# Minibinder variants against a clostridial GNAT family acetyltransferase

The target is a GNAT family acetyltransferase from Clostridia, and the sequence used here may be one domain of it.

Target sequence: MKKNVPADERQMRDMGDTPKIEETTFYHINYYLYGKAFKGSYQGMRFRLARNPLENVFFKPKEVQNAGTLMATVWPEPFSYENTDDEKKLTKEFPFSEDGKLAAVDWFNEQYESRKEEWDAAKHTDWSSLRK

The starting design is a helical minibinder of 79 residues: SAEARRREIIEVLRTFLERLRELEREARMSPRDLRLFRRLERENRRLLRRAERGEDVSREFERYRRRHMEVLIEFYRRQ

Predicted starting complex, target first:
């Protein structure tokens, strides 16, 4: 058995070494025009940032590009966005802009601090046959 | 139609070229990024001239579009 870490976790950014989730970690807003999401993990809280709708619109006029939103989602370890039950996810939408991205990062930090015990419990839970 | 597709390609190529030039003025550009952008611009202008003269550049445009995307995605990851 591999190291008992879910296989999809290898694609996520672990941010556990910083005092908070830093906005500079997230790419330029225009990265999100290409149908791509950012996935990260911070001290037991997983998070995703992506355009909604999630589609490649880089070749479209700015009016179309800006008509979407920036969708931020948090959920507890250890599973990927796709493999986590929707009931465990909390989602909030922001304007598709650099200011909206900054607000989403602030929201990630607010979710971490306001639900810290939940994230700590998820971080210490053995979801696989890792140790016991 | 082929004519409608050609007109669409022309508009997209013009948009891409404007975007590259805008970024060169406003963004922090490494020498490598600038070389990649200049190459994209030269290829863009070549295709645009051919399309404006009535040529069907659909296959070349699709290859250029993928290359353009690859360069820009990586650029935005580093910004």
């Amino acid at each position: 058995m591999k190291k008992n870490v879910p296989a999809d976790e290898r694609q996520m950014r672990d941010m556990g070494d910083t005092p908070k989730i830093e906005e500079t970690t997230f790419y330029h807003i225009n990265y999100y025009l290409y149908g791509k999401a950012f996935k990260g993990s911070y001290q037991g809280m997983r998070f995703r940032l992506a355009r909604n709708p999630l589609e490649n619109v880089f070749f479209k006029p700015k009016e179309v590009q800006n008509a979407g939103t920036l969708m931020a989602t948090v959920w507890p370890e250890p599973f990927s966005y796709e493999n986590t039950d929707d009931e465990k996810k909390l989602t909030k939408e922001f304007p598709f802009s650099e200011d909206g991205k900054l607000a989403a990062v602030d929201w990630f930090n607010e979710q971490y601090e306001s639900r810290k015990e939940e994230w700590d419990a998820a971080k210490h839970t053995d979801w696989s046959s890792l140790r016991k | 139609s082929a004519e409608a597709r050609r007109r669409e390609i022309i508009e997209v190529l013009r948009t891409f070229l404007e975007r590259l030039r805008e970024l060169e003025r406003e963004a922090r550009m490494s020498p490598r990024d600038l070389r990649l952008f200049r190459r994209l611009e030269r290829e863009n202008r070549r295709l645009l001239r051919r399309a404006e003269r009535g040529e069907d550049v659909s296959r070349e445009f699709e290859r250029y579009r993928r290359r353009h995307m690859e360069v820009l995605i990586e650029f935005y990851r580093r910004q």

The site on the target has two parts, both rich in aromatic side chains. One is a tyrosine patch made of Y27, Y31 and Y34, together with H28, N30 and K36. The other is a phenylalanine loop carrying F58, F59 and K60, with K62 in the adjoining helix. The binder meets them with helices 1 and 3. All structures and binding outcomes described here are computer predictions, not measurements. Each variant is built on the best design so far and compared with it.

## Helices 1 and 3 across the site

The first variant is E22Q/I73Y/Q79R. In the starting binder, E22 on helix 1 forms a salt bridge with target K62, I73 on helix 3 lies against target Y31, Y34 and K36, and the terminal Q79 rests on target H28. The calculation disfavors the combination. Y73 keeps the same neighbors and adds a hydrogen bond with target Y34 involving the backbone, and R79 still meets H28, but Q22 has no lasting contact. Binder F16 also loses target F58. The missing salt bridge or the larger ring at 73 could be responsible.

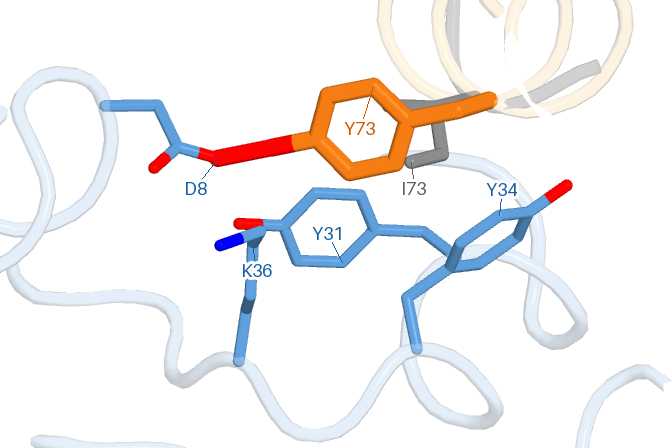
I73Y near target D8, Y31, Y34 and K36, with the old side chain in gray, the new one in orange and target residues in blue. Throughout, dashed lines are the polar contacts of just the one model drawn; the discussion ignores those that don't recur across predictions.

R65F changes a helix 3 arginine that only grazes target F58 and F59. The calculation has no real preference, so the starting design stays. F65 does settle against both target rings, a chemically sensible pairing, but in this setting the added contact brings no predicted gain.

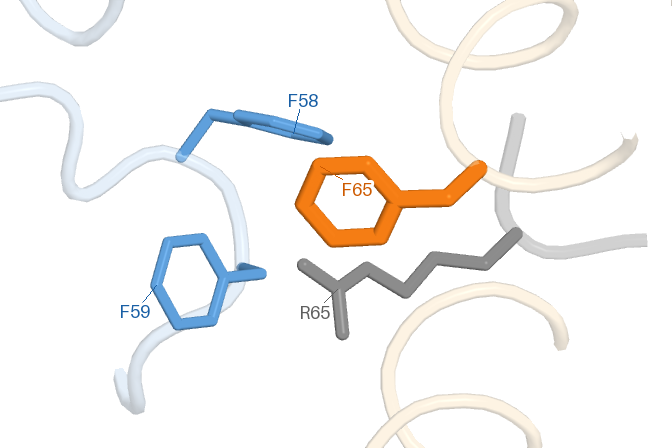
R65F beside target F58 and F59.

F16W/E22D/I73L alters the helix 1 phenylalanine that lies on target F58 and F59, the glutamate paired with K62, and the isoleucine on the tyrosine patch. This variant is disfavored. W16 and L73 keep their predecessors' partners, while D22 loses the salt bridge, probably because aspartate is one carbon shorter. That loss may matter, though so may the altered shapes at 16 and 73.

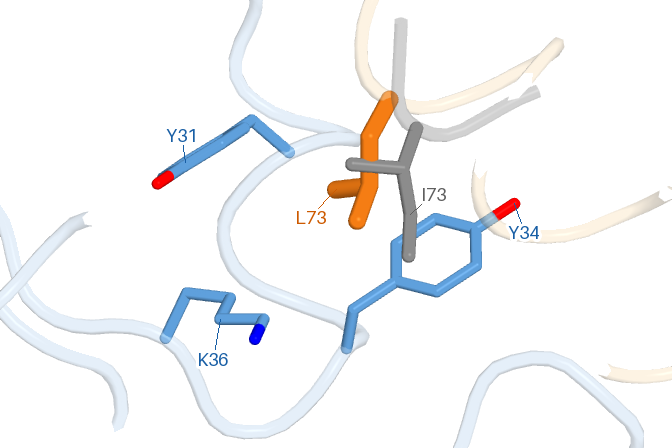
I73L with target Y31, Y34 and K36.

R77K replaces an arginine near the end of helix 3 that lies against target Y27 and Y31. The calculation favors it, and K77 is carried forward. Lysine touches the same two tyrosines and keeps the positive charge, so the contacts do not explain the gain. Its slimmer tip may fit beside the rings more easily than a broad guanidinium group.

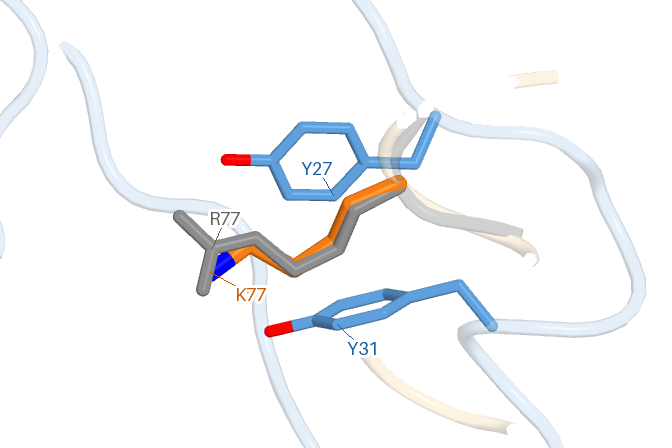
R77K next to target Y27 and Y31.

M69V/K77R changes binder M69, which now spans target Y34 and F59, and returns the lysine on Y27 and Y31 to arginine. The pair is strongly disfavored. V69 touches Y34 and F58, R77 keeps both tyrosines, and binder L72 comes onto Y34. Undoing the previous gain probably accounts for part of the drop. Valine, branched close to the backbone and poorly suited to helices, may add to it.

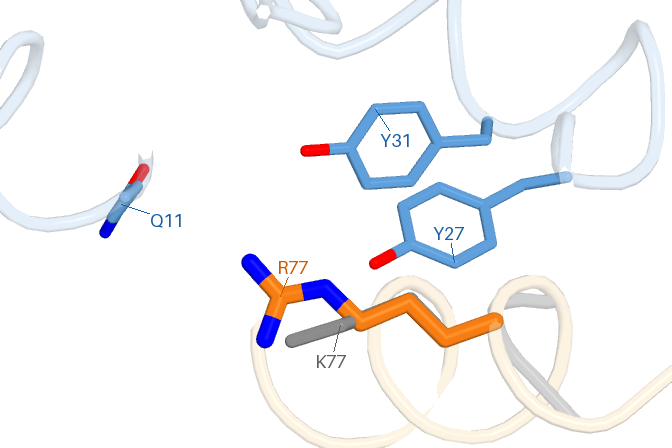
K77R among target Q11, Y27 and Y31.

F16D/Y76I replaces two aromatic residues of the binder. F16 rests on target F59 at this stage, while Y76 lies against H28, N30, Y31 and Y34, with a hydrogen bond to N30 and another between its backbone and that of H28. The calculation comes out heavily against the variant. It cannot place the binder reliably, so there are no new contacts to interpret. A charge facing the phenylalanine loop and the loss of a ring at the tyrosine patch plausibly weaken both halves of the predicted interface at once.

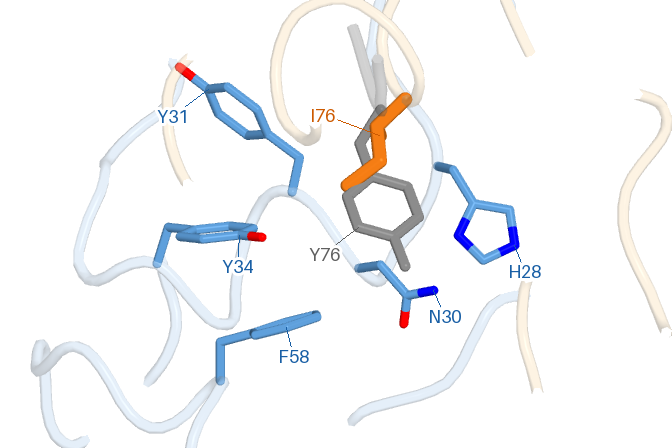
Y76I and target H28, N30, Y31, Y34 and F58.

R65F/M69A changes two residues one turn apart on helix 3, where R65 touches target F59 and M69 touches Y34 and F59. This pair is favored and joins K77 in the best design so far. F65 covers both F58 and F59, and A69 sits against Y34 and F58. Since R65F alone makes no difference in the starting design, the small, helix-friendly alanine may be giving the ring room to settle. M69A is not tested alone, however, and the background now includes K77.

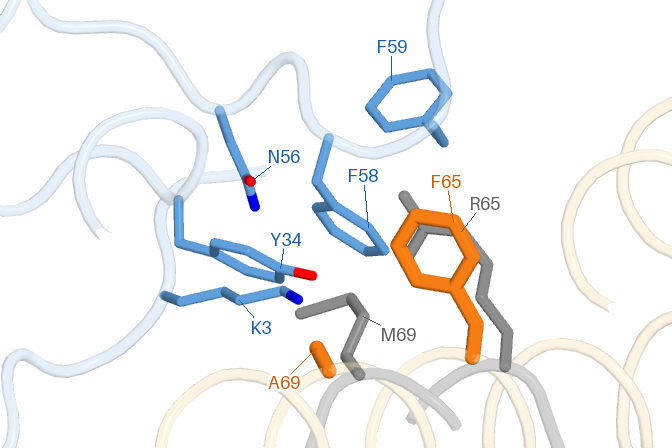
M69A and R65F with target K3, Y34, N56, F58 and F59.

## The tyrosine patch and binder position 73

In F16M/R19Y/I73W, the outgoing F16 lies on target F58 and F59, R19 on helix 1 donates hydrogen bonds to the backbone of F58 and K60, and I73 meets Y31, Y34 and K36. It is disfavored by a wide margin. M16 holds only F58, Y19 loses the backbone bonds and merely brushes N30 and Y34, and W73 keeps the isoleucine's partners. A looser hold on the loop and crowding by tryptophan are both plausible causes.

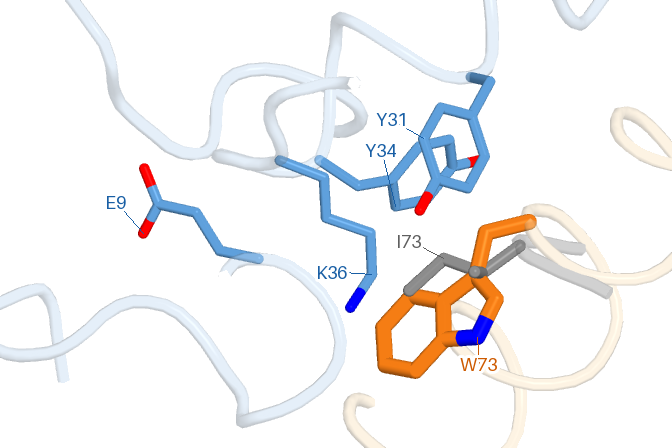
I73W among target E9, Y31, Y34 and K36.

I73A alone trims the side chain that rests on target Y31, Y34 and K36. The calculation disfavors the replacement. Alanine still touches the same residues, and binder H68 gains contact with target F58. A methyl group probably buries less of the tyrosine surface than isoleucine does, even with its neighbors unchanged.

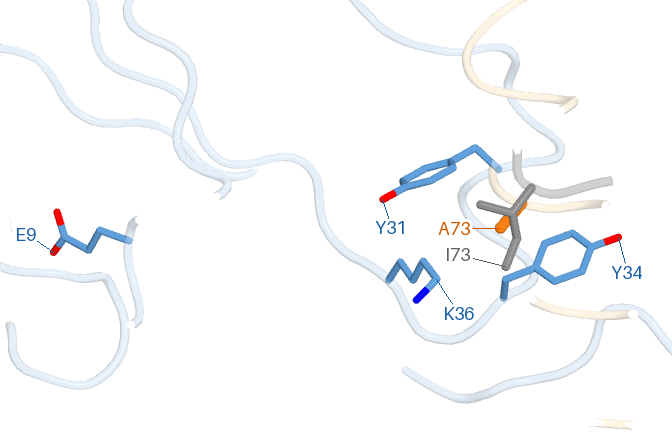
I73A beside target E9, Y31, Y34 and K36.

I73Y/Y76W enlarges both I73, on target Y31, Y34 and K36, and Y76, which shares those tyrosines and hydrogen bonds to H28 and N30. The result is disfavored. Y73 makes a hydrogen bond to target Y31 and W76 makes one to Y34, but the bonds to H28 and N30 disappear and binder A69 leaves Y34. The larger rings may shift helix 3 enough to outweigh their new bonds.

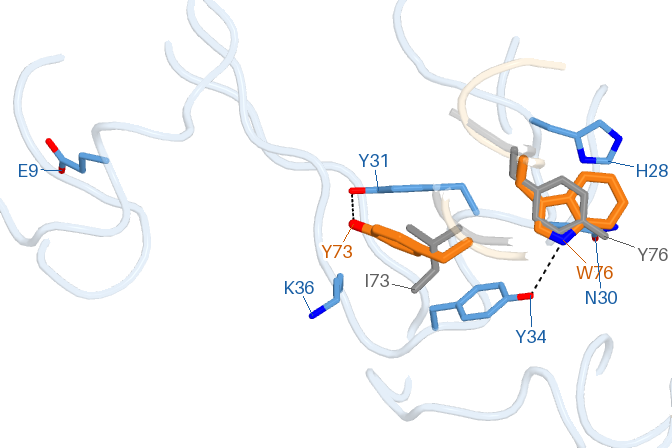
Y76W and I73Y with target E9, H28, N30, Y31, Y34 and K36.

## The phenylalanine loop together with the tyrosine patch

R19M replaces the arginine that hydrogen bonds to the backbone of target F58 and K60. The calculation prefers the arginine. M19 makes only glancing contact with F58, and its side chain cannot donate hydrogen bonds to backbone carbonyls, which is a likely reason for the drop in this setting.

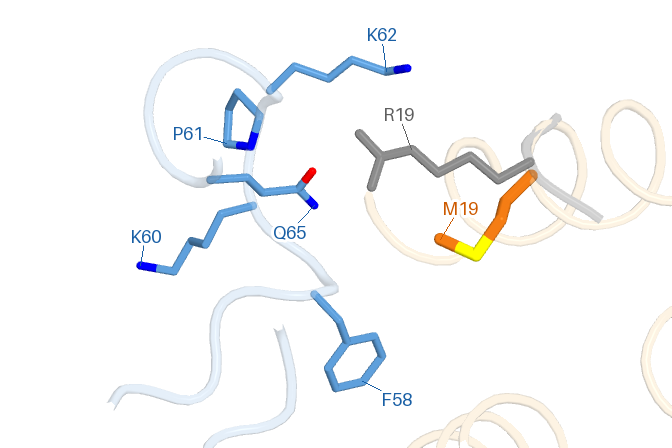
R19M near target F58, K60, P61, K62 and Q65.

F16D/K77E puts acidic residues in place of F16, on target F58 and F59, and K77, on target Y27 and Y31. The variant is strongly disfavored. D16 touches only F59, while E77 stays on both tyrosines. Some contacts appear elsewhere, but binder F65 and A69 both lose F58, and Y76 loses its backbone bond to H28. Carboxylates are costly to take out of water and pair poorly with the faces of aromatic rings, which could hurt at either position.

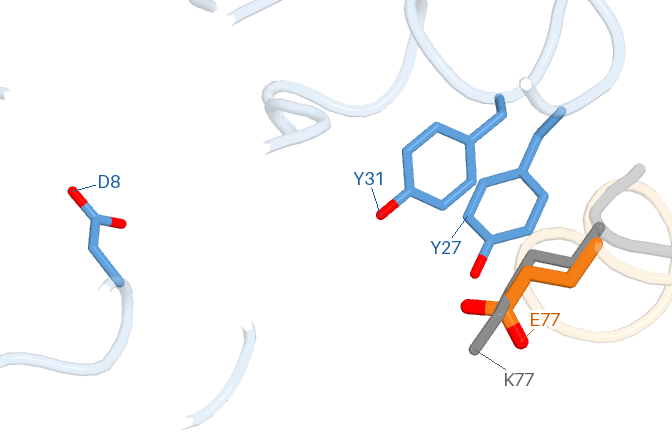
K77E beside target D8, Y27 and Y31.

V12I/F16A/I73Q changes V12 on helix 1, which scarcely reaches target F59, along with F16 on both loop phenylalanines and I73 on the tyrosine patch. The calculation disfavors it sharply. I12 and binder T15 now lie against F59 and Q73 keeps the usual partners, but A16 has no stable contact. Binder R19 also loses its bond to K60, and A69 loses F58. The larger residue at 12 apparently cannot make up for a missing ring at 16 combined with a polar amide at 73.

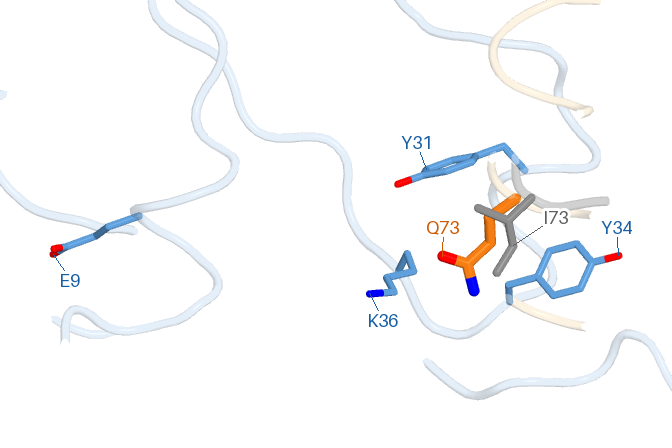
I73Q with target E9, Y31, Y34 and K36.

E22W/F65L replaces E22, by now only in light contact with target K62, and F65, which covers F58 and F59. This combination is disfavored. W22 finds no steady partner, L65 reaches only F58, and binder R19 loses its bond to K60. Reduced coverage of the loop is a reasonable explanation, although the two replacements are not separated.

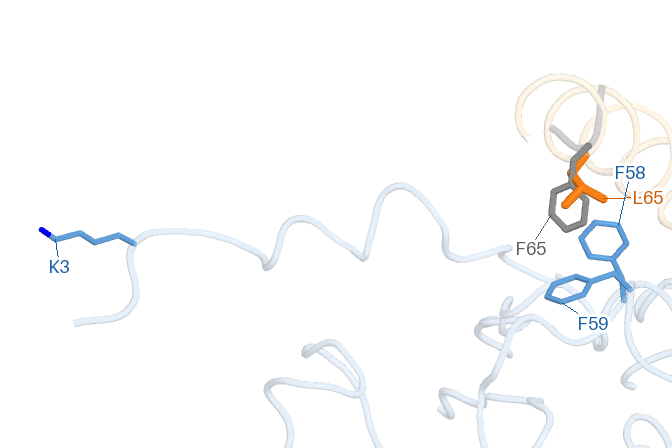
F65L next to target K3, F58 and F59.

I73T exchanges the isoleucine on target Y31, Y34 and K36 for another beta-branched residue. Threonine is disfavored. It keeps the same partners, while binder V12 and H68 gain contacts with the loop. Taken with I73A, this suggests that position 73 needs enough nonpolar bulk and that branching alone is insufficient.

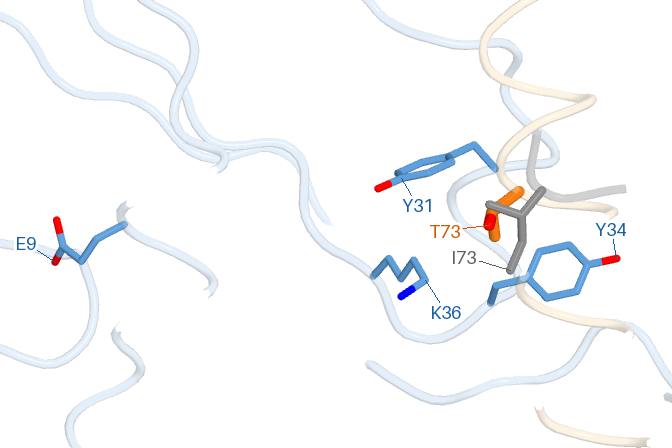
I73T among target E9, Y31, Y34 and K36.

R19M/F65A changes two binder residues facing the loop: R19, bonded to the backbone of target F58 and K60, and F65, lying on F58 and F59. The calculation ranks the variant below the best design so far. M19 and A65 each only skim F58, although binder H68 gains contact with it. R19M is already disfavored alone, so the share due to the lost ring is uncertain.

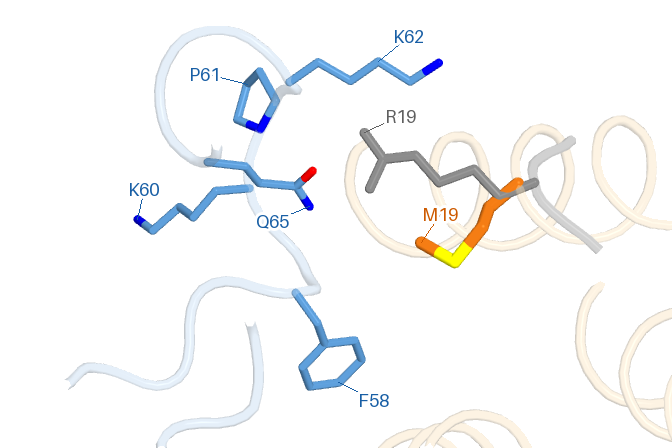
R19M with target F58, K60, P61, K62 and Q65.

R19T/R21A/L23N lies wholly in helix 1. R19 hydrogen bonds to the target loop's backbone, whereas R21 and L23 have no persistent target contact. The calculation favors this variant, and all three replacements are carried forward. None of the new residues touches the target steadily. Instead, binder V12 and T15 come against F59 and H68 against F58, while Y76 loses its hydrogen bond to N30. Helix 1 may sit closer to the loop, but the contacts give no clear cause and no single replacement can take the credit. The arginine's backbone bonds are evidently dispensable in this combination.

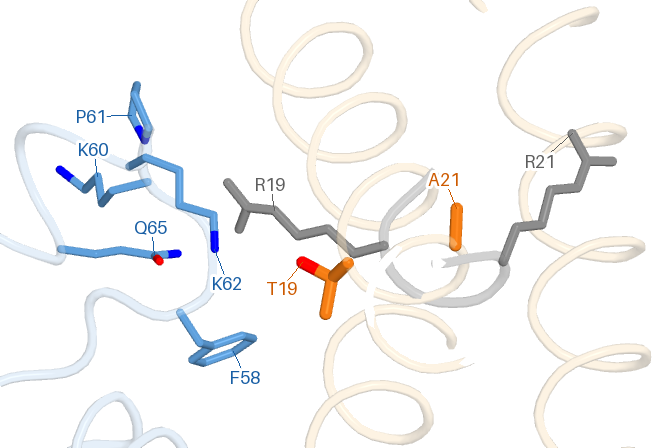
R19T and R21A near target F58, K60, P61, K62 and Q65.

F65M/L72Y/I73M runs along helix 3, where F65 lies on target F58 and F59, L72 on Y34, and I73 on Y31, Y34 and K36. It is heavily disfavored. Each new residue keeps the old partners, binder Y76 regains its bond to N30, and T15 leaves F59. These small changes do not explain so large a drop. Flexible methionines may fit less snugly, or the tyrosine at 72 may crowd the interface.

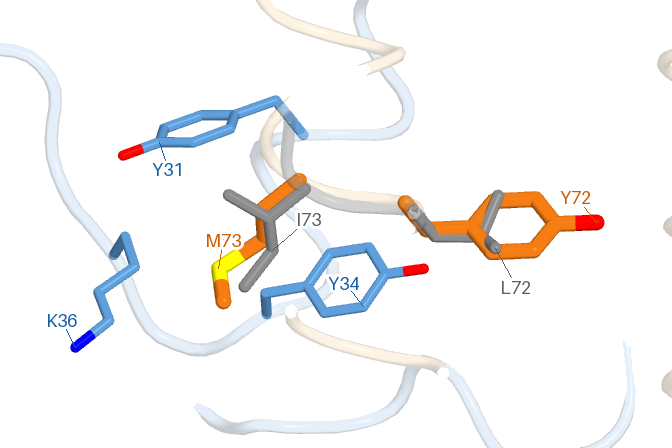
I73M and L72Y beside target Y31, Y34 and K36.

## The whole interface

The best design overall carries R19T/R21A/L23N/R65F/M69A/R77K. The calculation strongly favors it over the starting design and predicts its interface with confidence.

Final sequence: SAEARRREIIEVLRTFLETLAENEREARMSPRDLRLFRRLERENRRLLRRAERGEDVSREFERYFRRHAEVLIEFYKRQ

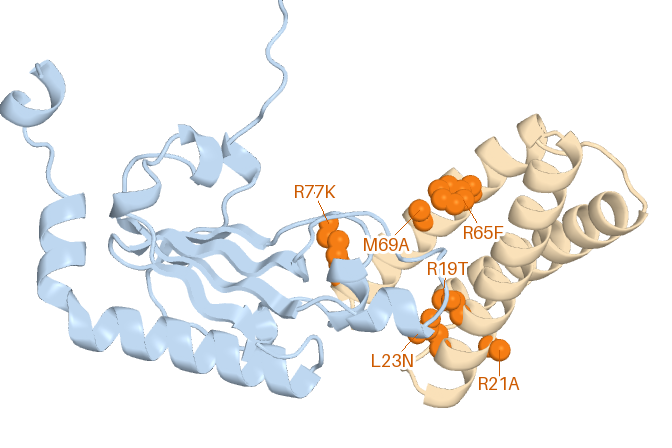
The final complex, with the target in pale blue, the binder in pale orange and the side chains that differ from the start as orange spheres.

At the target's F58 and F59, the predictions favor a nonpolar surface built around phenylalanines at binder positions 16 and 65, supported by V12, T15 and H68. F65 is favored in combination with a small alanine at 69, which lies between target F58 and Y34. At the tyrosine patch, they favor isoleucine at 73, tyrosine at 76 with its backbone bond to target H28, and lysine over arginine at 77, with L72 resting on Y34. At the edges, binder E22 pairs with target K62 and Q79 touches H28. Position 19 depends on its setting: methionine is disfavored against arginine, yet threonine is favored when it comes with A21 and N23.

The predictions argue most directly against a small or polar residue at 73, where single replacements isolate the effect. Every variant with an aromatic or other alternative at 73 is also disfavored, as is every one that replaces F16, E22 or Y76, though these all carry several changes. Acidic side chains facing the aromatic surfaces appear only in strongly disfavored variants. Overall, the calculation favors close nonpolar fit across both parts of the site, and an added hydrogen bond or a larger side chain does not by itself promise better predicted binding.